# Antibody mutations at the surface of a DUF6894 protein

The target is a DUF6894 domain-containing protein from Sphingomonas. The site spans one face of a helix, the neighbouring strands and nearby loops.

Target sequence: MPIYYFEIADANPAIPCVGENLPSLAAARCFALKYAGLLIRDQGEVFWGGEEWVMTVSDVNHLTMFTIMICSTDAPATLNLKMLI

Starting antibody Fv, with heavy and light variable domains: VH: EVQLQESGPSLVKPSQTLSLTCSVTGDSVTSNDWSWIRKFPGNKLEYMGYIDVDGSTYYHPSLKSRISITRDTSKNQYYLQLNSVTTEDTATYYCASNGGSVWGAGTTVTVSS VL: DIVLTQSPATLSVTPGDSVSLSCRASQSVILNLHWYQQKSHESPRLLIKYADMLESGIPSRFSGSGSGTDFTLSINSVETEDFGMYFCQQGWIRPHTFGGGTKLEIK

Co-folded model of the target and the binder:
Amino acid sequence: MPIYYFEIADANPAIPCVGENLPSLAAARCFALKYAGLLIRDQGEVFWGGEEWVMTVSDVNHLTMFTIMICSTDAPATLNLKMLI
Amino acid sequence: EVQLQESGPSLVKPSQTLSLTCSVTGDSVTSNDWSWIRKFPGNKLEYMGYIDVDGSTYYHPSLKSRISITRDTSKNQYYLQLNSVTTEDTATYYCASNGGSVWGAGTTVTVSS
Amino acid sequence: DIVLTQSPATLSVTPGDSVSLSCRASQSVILNLHWYQQKSHESPRLLIKYADMLESGIPSRFSGSGSGTDFTLSINSVETEDFGMYFCQQGWIRPHTFGGGTKLEIK
């Protein structure tokens, strides 16, 4: 089974790279979503305190296969409240 | 189908070097991360370290000064070398894929004078 | 080092019982917690990876749950082939560590 690597960009504190043997790229996509969901659940306050959250998935040769990016954007209503307060 | 088999001595004297070989079939030694794990008397398991697809190695801190994990792509093997052994190194040694899906049968090594 | 504490140390059951084995980590391992079975004179066998992902070829009576620090391996209706040692292992922080094990034995 091919190995895939799962890396989180610019995490503070740093998150170790995870390597997993999976039978296909489709399986790697499913694992990536599950892993991302659990990291965000356990790191929920860090997510809202930071900018964007990027996971990069690569193969045995470190060729990027895909990325997952999760970010949030404040709406004008909340930006105006922050500015007034 | 990936298979792993350990080979090496079953008896090593204190202060000597323990050298073990893991023969890999059904996969390339450069296409995966490969680990060494040992089980002490009393059923305690220790993750000794691994070698990754780039040939970089990662070792348990307590072993760092005396452990070496290497590989040979032409023979499709990877190796454990443990220097300056003591009786506390008596254990069953396993090679395994780093994800733990495939294990060798294990080889028991006794360190005794 | 992350210490994994398994409980109970020994669990005596009758075939057909349903059981749960506990693994507690000294700090969060997120989901990077794996379960192994080792029977007498055999190599360890991966059962569950990443807390709840059943390994291919493992019977569906095995399941895993938990995240962070508290993890459980469940066996629904224990069979005679299930008796042996069970270990948890974390791969989150180096050095990767194993729990002390739970012995599942016939009552």
């Amino acid at each position: 089974m091919p190995i895939y690597y799962f890396e989180i960009a610019d995490a503070n504190p740093a998150i170790p790279c995870v390597g997993e043997n999976l039978p296909s790229l489709a399986a790697a996509r499913c694992f990536a979503l599950k892993y991302a969901g659990l990291l965000i659940r356990d790191q929920g306050e860090v997510f809202w305190g930071g900018e964007e959250w990027v996971m990069t998935v690569s193969d045995v040769n470190h060729l990027t296969m895909f990325t997952i990016m999760i970010c949030s954007t404040d709406a004008p209503a909340t930006l105006n409240l922050k500015m007034l307060i | 189908e990936v298979q792993l088999q350990e080979s090496g001595p079953s008896l090593v004297k204190p202060s000597q070097t323990l050298s073990l070989t893991c023969s890999v079939t059904g996969d390339s030694v450069t296409s995966n991360d490969w680990s060494w794990i040992r089980k002490f008397p009393g059923n305690k398991l220790e993750y000794m370290g691994y070698i990754d697809v780039d040939g970089s190695t990662y070792y348990h801190p307590s072993l760092k000064s005396r452990i070496s994990i290497t590989r040979d792509t032409s023979k499709n093997q990877y190796y454990l070398q443990l220097n300056s052994v003591t009786t506390e190194d008596t254990a069953t040694y396993y090679c395994a894929s780093n994800g733990g899906s495939v294990w060798g049968a294990g080889t028991t090594v006794t360190v005794s004078s | 080092d992350i210490v994994l504490t398994q409980s109970p140390a020994t669990l005596s059951v009758t075939p057909g019982d349903s059981v749960s084995l506990s693994c507690r980590a000294s700090q969060s391992v997120i989901l990077n917690l794996h379960w192994y079975q080792q029977k007498s004179h055999e190599s360890p066998r991966l059962l569950i990876k990443y807390a709840d992902m059943l390994e291919s070829g493992i019977p569906s009576r095995f399941s895993g749950s938990g995240s962070g620090t508290d993890f459980t391996l469940s066996i629904n209706s224990v069979e005679t082939e299930d008796f042996g040692m069970y270990f948890c292992q974390q791969g989150w922080i180096r050095p990767h560590t194993f729990g002390g094990g739970t012995k599942l034995e016939i009552k």

Numbering runs sequentially along each chain, and antibody residues are marked heavy or light. All structures and outcomes are computed predictions, so experiments might show different effects on binding.

In the starting model, the heavy chain meets target Ile3, Tyr5, Asn21, Val60 and His62. The light chain covers the target helix from Phe31 to Asp42 and the stretch from Ile15 to Glu20. Each variant is made from, and compared with, the best design so far, called the parent.

## The target's strands and helix

What happens when heavy Asp33Tyr is combined with light Lys49Gly?

Result: The modelled interface is essentially unchanged, and the parent stays. Heavy Tyr33 still rests against target Ile3 and replaces the aspartate's hydrogen bond to target Tyr5 with packing. Light Gly49 gives up the salt bridge to target Glu20. Either these exchanges matter little or their effects cancel.

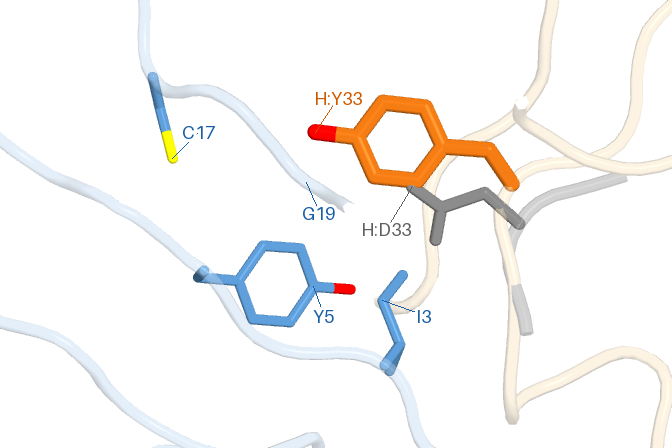
Heavy Asp33Tyr is shown with the old side chain gray, the new one orange, and target Ile3, Tyr5, Cys17 and Gly19 blue. These views use one predicted model apiece and draw its polar contacts as dashes; only those that persist from model to model count as bonds in the text.

How does the pair heavy Ser31Met and light Lys49Asn fare?

Result: The modelled interface holds about level, so neither is kept. Heavy Met31 reaches target Val60, which serine only grazes. Light Asn49 offers target Glu20 a hydrogen bond in place of a salt bridge. Together with the previous variant, this suggests that the lysine's charge is dispensable.

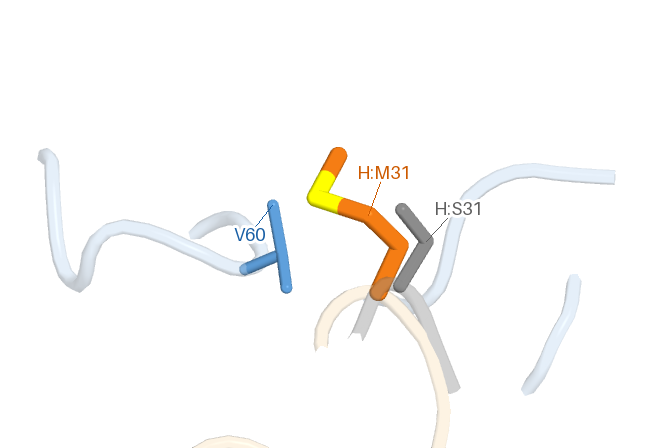
Heavy Ser31Met appears beside target Val60.

What does light Leu31Tyr do on its own?

Result: It makes little difference to the modelled interface, and the parent remains. Leucine lies against target Tyr35 and Leu38. Tyrosine keeps the Leu38 contact but trades Tyr35 for packing and a hydrogen bond with target Arg41, apparently an even exchange in this parent.

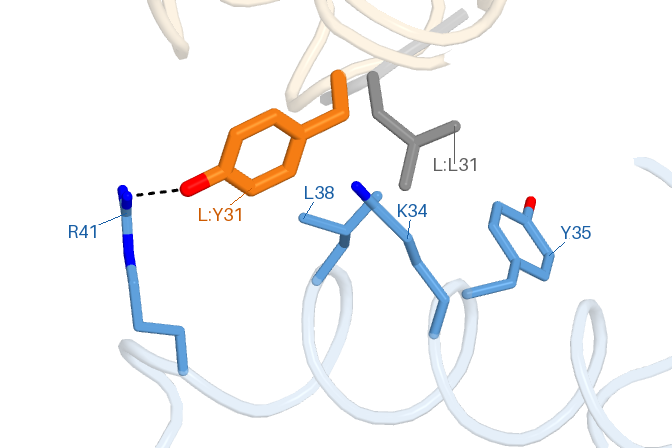
Light Leu31Tyr is drawn with target Lys34, Tyr35, Leu38 and Arg41.

What follows from light Met53Trp with light Trp92Met?

Result: The modelled interface neither improves nor deteriorates appreciably, and both are set aside. The larger light Trp53 adds target Leu38 to its contacts with Phe31 and Lys34. Light Met92 retains target Pro16 but loses Ile15 and Leu39. Packing gained in one place may offset packing lost in the other.

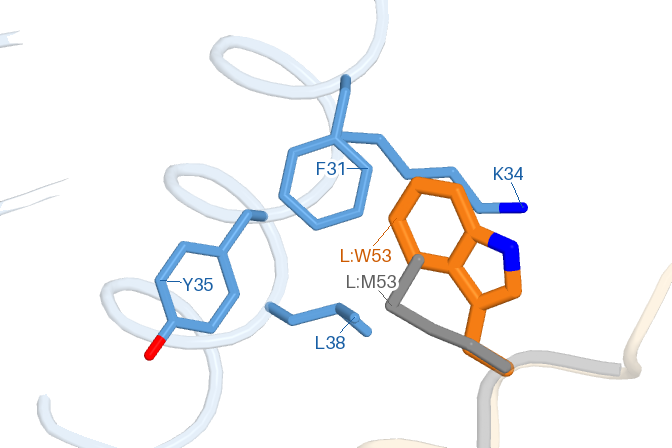
Light Met53Trp is shown near target Phe31, Lys34, Tyr35 and Leu38, with the parent overlaid on the new pose.

## Around target Val18 and the neighbouring strands

What is the effect of heavy Asp52Glu together with light Asn32Phe?

Result: The modelled interface improves, and this variant becomes the parent. In CDR-L1, light Asn32 only brushes target Val18, whereas phenylalanine settles against Val18 and Tyr35, nonpolar surfaces well suited to a ring. Heavy position 52 has no steady contact before or after. The phenylalanine is thus the likelier contributor, although the pair does not separate the effects.

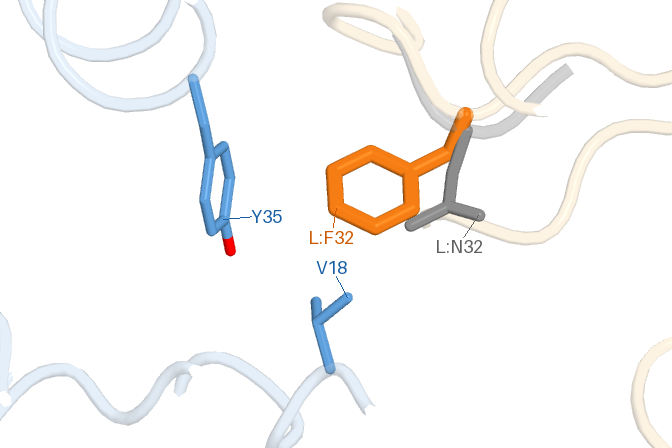
Light Asn32Phe is pictured with target Val18 and Tyr35.

How does this parent respond to heavy Asp33Ile and light Trp92Phe?

Result: The modelled interface improves greatly, and both are carried forward. Heavy Asp33 lacks a stable partner in this parent, while isoleucine makes hydrophobic contact with target Ile3. In CDR-L3, light Phe92 keeps target Ile15 and exchanges Leu39 for Pro16 and Tyr35. Hydrogen bonds also appear from heavy Glu52 to target Tyr5, and from heavy Asn98 to target Asn21 and the Gly19 backbone. The pair may let both chains seat more closely.

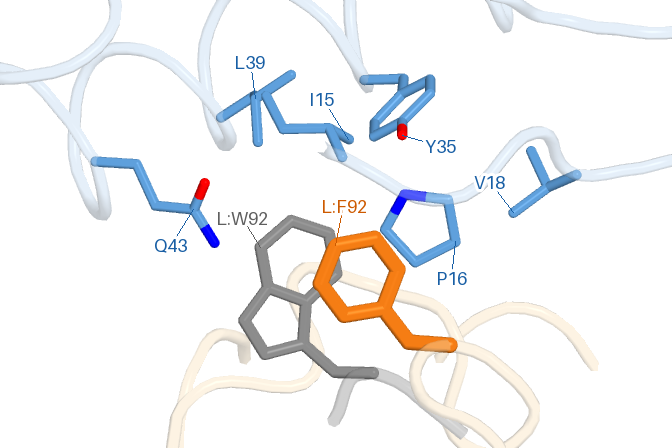
Light Trp92Phe appears among target Ile15, Pro16, Val18, Tyr35, Leu39 and Gln43.

What comes of pairing heavy Asn32Thr with light Phe32Trp?

Result: The modelled interface deteriorates sharply, so the parent stands. Heavy Thr32 loses the hydrogen bond to target Asn21. Light Trp32 keeps target Val18 but leaves Glu20, Phe31 and Tyr35 for Pro16. The antibody shifts, and heavy-chain contacts with target Ile3, Tyr5 and Val60 disappear. Either mutation could be responsible.

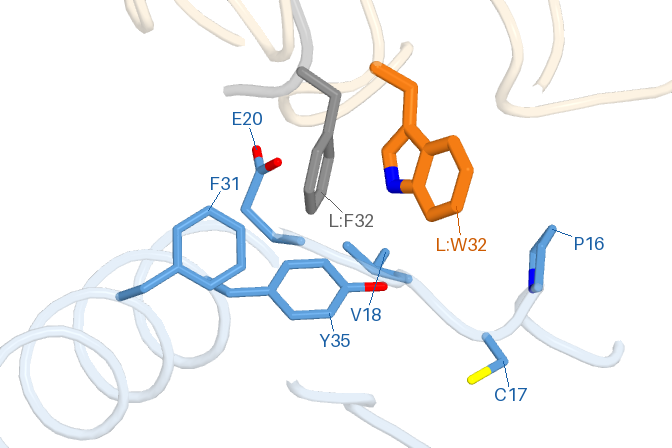
Light Phe32Trp is drawn with target Pro16, Cys17, Val18, Glu20, Phe31 and Tyr35.

## The heavy-chain loops

How does heavy Ser31Tyr compare with the parent?

Result: The modelled interface deteriorates, and serine is retained. Serine skims target Ile3, and the much larger tyrosine only skims Ile3 and Val60. These contacts do not explain the decline.

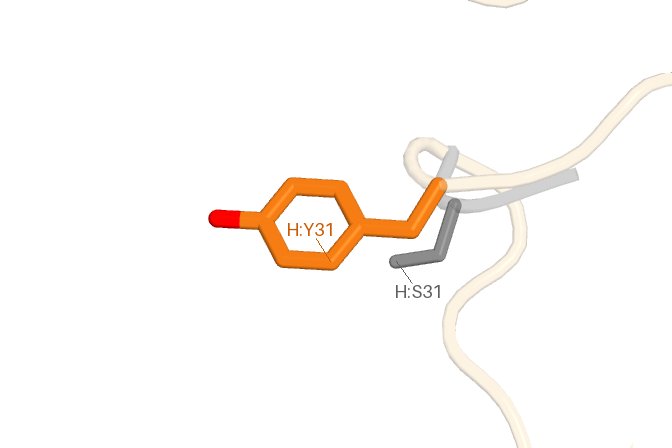
Heavy Ser31Tyr is shown with no target residue near enough to draw.

What happens when heavy Asn32Gln lengthens the side chain by one carbon?

Result: A large deterioration of the modelled interface follows, and asparagine stays. Glutamine carries the same amide but fails to keep the hydrogen bond to target Asn21. Nearby heavy-chain contacts with target Ile3, Tyr5 and Val60 go too. Since this mutation stands alone, it suggests that the amide's exact reach matters.

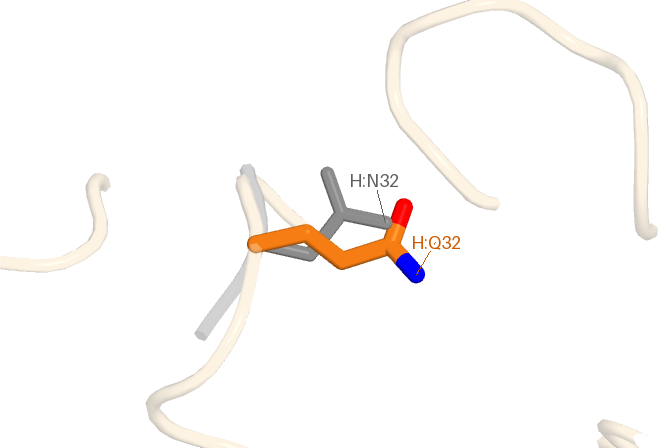
Heavy Asn32Gln is shown with the parent overlaid on the new pose and no target residue close enough to draw.

What does heavy Ile33Ser do?

Result: The modelled interface deteriorates, and the mutation is dropped. Small, polar serine loses the packing against target Ile3. The pose moves, and heavy-chain contacts with target Asn21, Tyr5 and Val60 are lost. Isoleucine's hydrophobic bulk probably helps hold this loop in place.

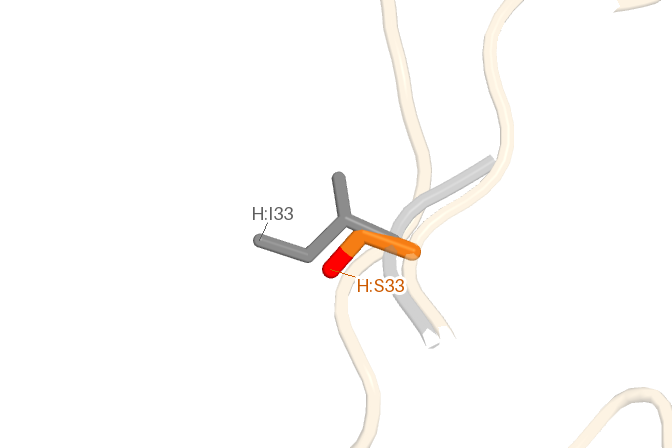
Heavy Ile33Ser appears with the parent superimposed on the new pose and no target residue within drawing range.

What is the effect of reversing a charge with heavy Glu52Lys?

Result: The modelled interface deteriorates severely, leaving the parent in place. Glutamate can accept a hydrogen bond from the hydroxyl of target Tyr5, while lysine cannot and finds no lasting partner. The bond from heavy Asn32 to target Asn21 also breaks. An acidic side chain seems to suit this spot better than a basic one.

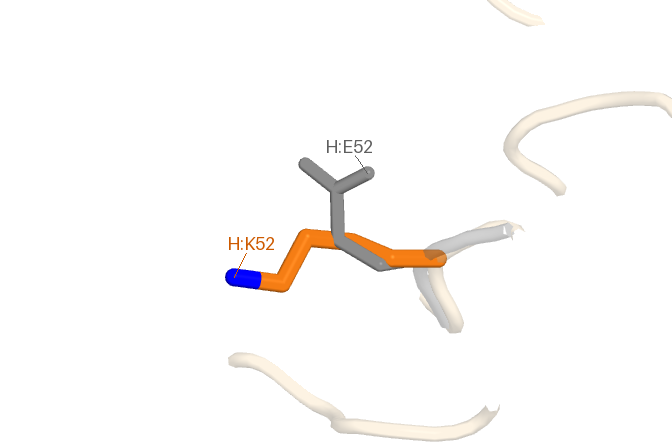
Heavy Glu52Lys is pictured with the parent laid onto the new pose and no target residue near enough to include.

How do heavy Asn32Tyr and light Phe92Met fare together?

Result: With this pair the modelled interface deteriorates greatly, and neither is kept. Heavy Tyr32 loses the hydrogen bond to target Asn21, and heavy Asn98 loses its bonds as well. Where light Phe92 presses against target Ile15, Pro16 and Tyr35, methionine only grazes Ile15, Pro16 and Gln43. Both chains give up contacts, so the cost cannot be assigned to one.

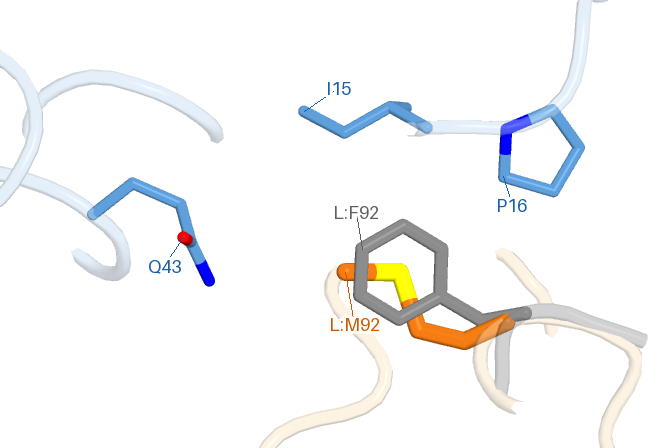
Light Phe92Met is drawn with target Ile15, Pro16 and Gln43, with the parent overlaid on the new pose.

## The light-chain loops and the flanking strands

What follows from heavy Val53Leu combined with light Phe32Trp?

Result: The modelled interface deteriorates steeply, and the parent is retained. Heavy Leu53 adds target Ile3 to its Val60 contact, and light Trp32 keeps the phenylalanine's partners while adding a hydrogen bond to target Glu20. Elsewhere, however, heavy Glu52 loses target Tyr5, light Leu31 loses target Tyr35, and light Phe92 loses target Pro16. Extra bulk at either position may unsettle other contacts.

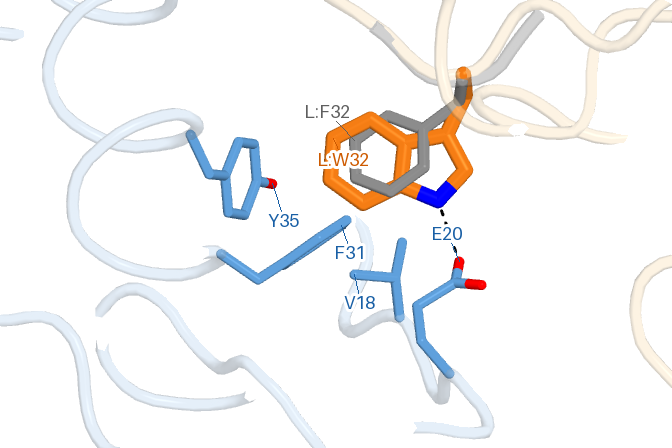
Light Phe32Trp appears beside target Val18, Glu20, Phe31 and Tyr35.

What does light Leu31Tyr do in the current parent?

Result: This time the modelled interface deteriorates sharply, so leucine stays. Here leucine nestles against target Phe31, Lys34, Tyr35 and Leu38. Tyrosine keeps only Leu38 of these and hydrogen bonds to target Arg41 and Asp42 as the antibody moves. A mutation tolerated earlier is now costly, perhaps because it displaces a better-packed leucine.

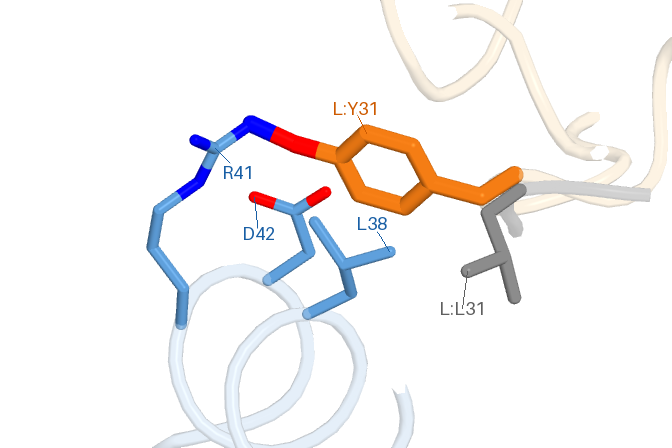
Light Leu31Tyr is shown with target Leu38, Arg41 and Asp42, with the parent superimposed on the new pose.

What happens with heavy Ile33Glu and light Ile93Ser?

Result: The modelled interface suffers a large deterioration, and both are discarded. Heavy Glu33 still touches target Ile3 and gains a hydrogen bond to Tyr5, but heavy Glu52 and heavy Asn98 lose their hydrogen bonds as the pose changes. Light Ser93 gives up a faint contact with target Pro16. The heavy-chain glutamates may compete for the same tyrosine, though neither mutation is isolated.

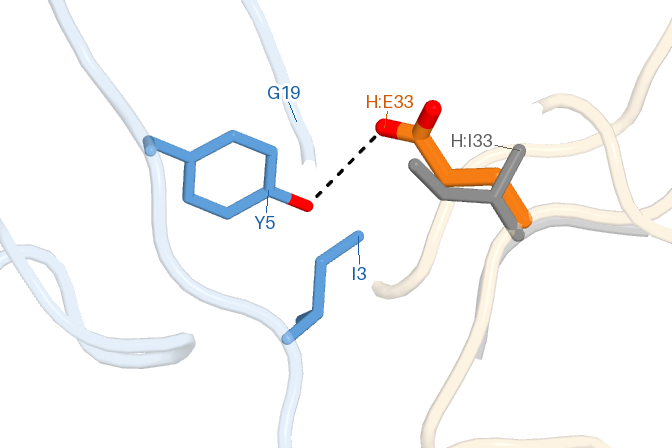
Heavy Ile33Glu is pictured with target Ile3, Tyr5 and Gly19.

How does light Ile93Tyr compare with the parent?

Result: The modelled interface improves, making this variant the new parent. Isoleucine hardly reaches target Pro16, whereas tyrosine lies against it, and neighbouring light Phe92 gains contact with target Val18. Aromatic rings often pack well against proline, which plausibly explains the gain.

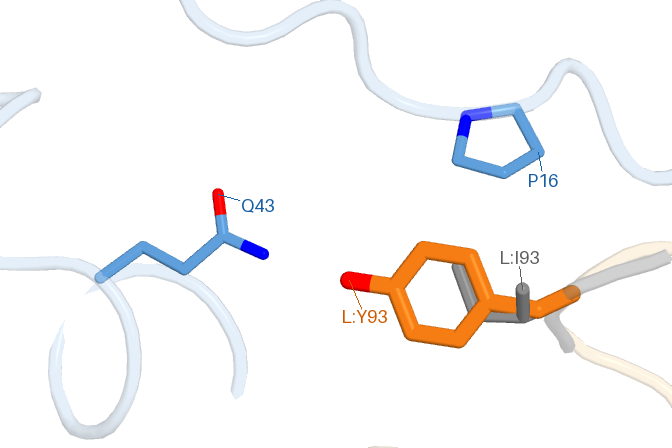
Light Ile93Tyr is drawn with target Pro16 and Gln43.

What comes of light Phe32Pro together with light Arg94Ser?

Result: The modelled interface deteriorates severely, and the parent stays. Proline loses the ring's packing against target Val18, Glu20, Phe31 and Tyr35, and may also reshape its loop. Serine loses the long arginine's hydrogen bond to the backbone of target Cys17. The antibody changes position, and either loss could contribute.

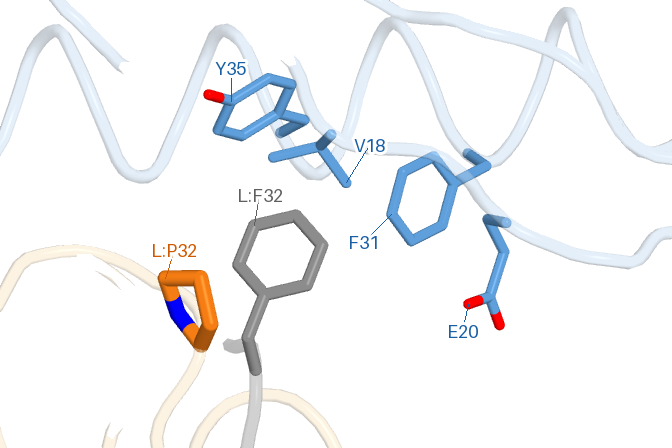
Light Phe32Pro appears with target Val18, Glu20, Phe31 and Tyr35.

What is the effect of light Ser28Gly with light Asp52Arg?

Result: The pair makes the modelled interface deteriorate greatly and is not kept. Glycine removes the serine's hydrogen bond and packing with target Asp42. Light Arg52 swaps the salt bridge to target Lys34 for one to Asp42 and touches Leu38, but sits near the positive target Arg41 in a shifted pose. Charge repulsion and the lost serine contact are both plausible causes.

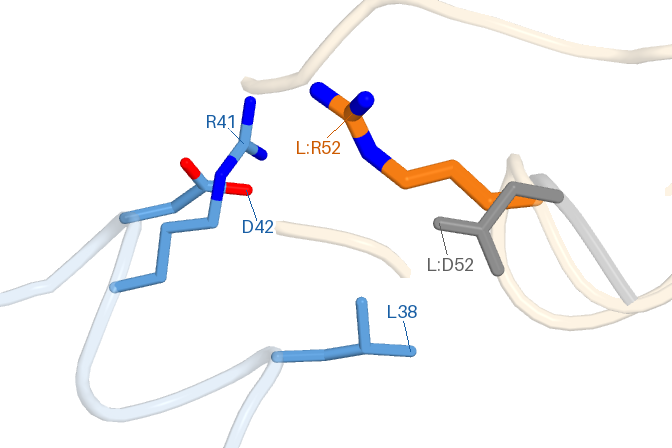
Light Asp52Arg is shown with target Leu38, Arg41 and Asp42, with the parent laid onto the new pose.

## The whole interface

The best design carries heavy Asp33Ile and Asp52Glu with light Asn32Phe, Trp92Phe and Ile93Tyr. Its modelled interface is greatly improved over the start and is predicted with confidence.

Final sequence: VH: EVQLQESGPSLVKPSQTLSLTCSVTGDSVTSNIWSWIRKFPGNKLEYMGYIEVDGSTYYHPSLKSRISITRDTSKNQYYLQLNSVTTEDTATYYCASNGGSVWGAGTTVTVSS VL: DIVLTQSPATLSVTPGDSVSLSCRASQSVILFLHWYQQKSHESPRLLIKYADMLESGIPSRFSGSGSGTDFTLSINSVETEDFGMYFCQQGFYRPHTFGGGTKLEIK

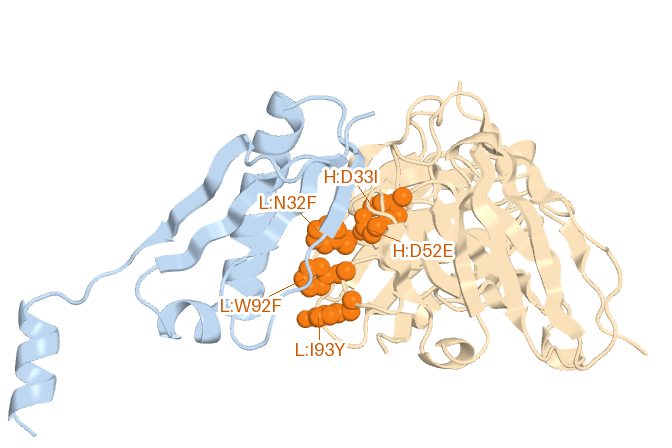
The final complex shows the target in pale blue and the antibody in pale orange, with side chains that differ from the start as orange spheres.

On the light chain, the predictions favor nonpolar packing: light Leu31 against the target helix, light Phe32 between target Val18 and Tyr35, and aromatic light Phe92 and Tyr93 at target Pro16. Polar contacts border this patch, joining light Ser28 to target Asp42, light Asp52 to target Lys34, and light Arg94 to the backbone of target Cys17.

On the heavy chain, they favor the short amide of heavy Asn32 at target Asn21, hydrophobic heavy Ile33 at target Ile3, and acidic heavy Glu52 at target Tyr5, with heavy Asn98 bonding to the target strand nearby.

Single mutations argue against lengthening heavy Asn32, reducing heavy Ile33 to serine, reversing the charge of heavy Glu52, or adding tyrosine at position 31 of either chain in the improved setting. Paired mutations argue, less directly, against tryptophan or proline at light 32 and arginine at light 52. Overall, the predictions favor new packing that leaves this network of hydrogen bonds and hydrophobic contacts in place.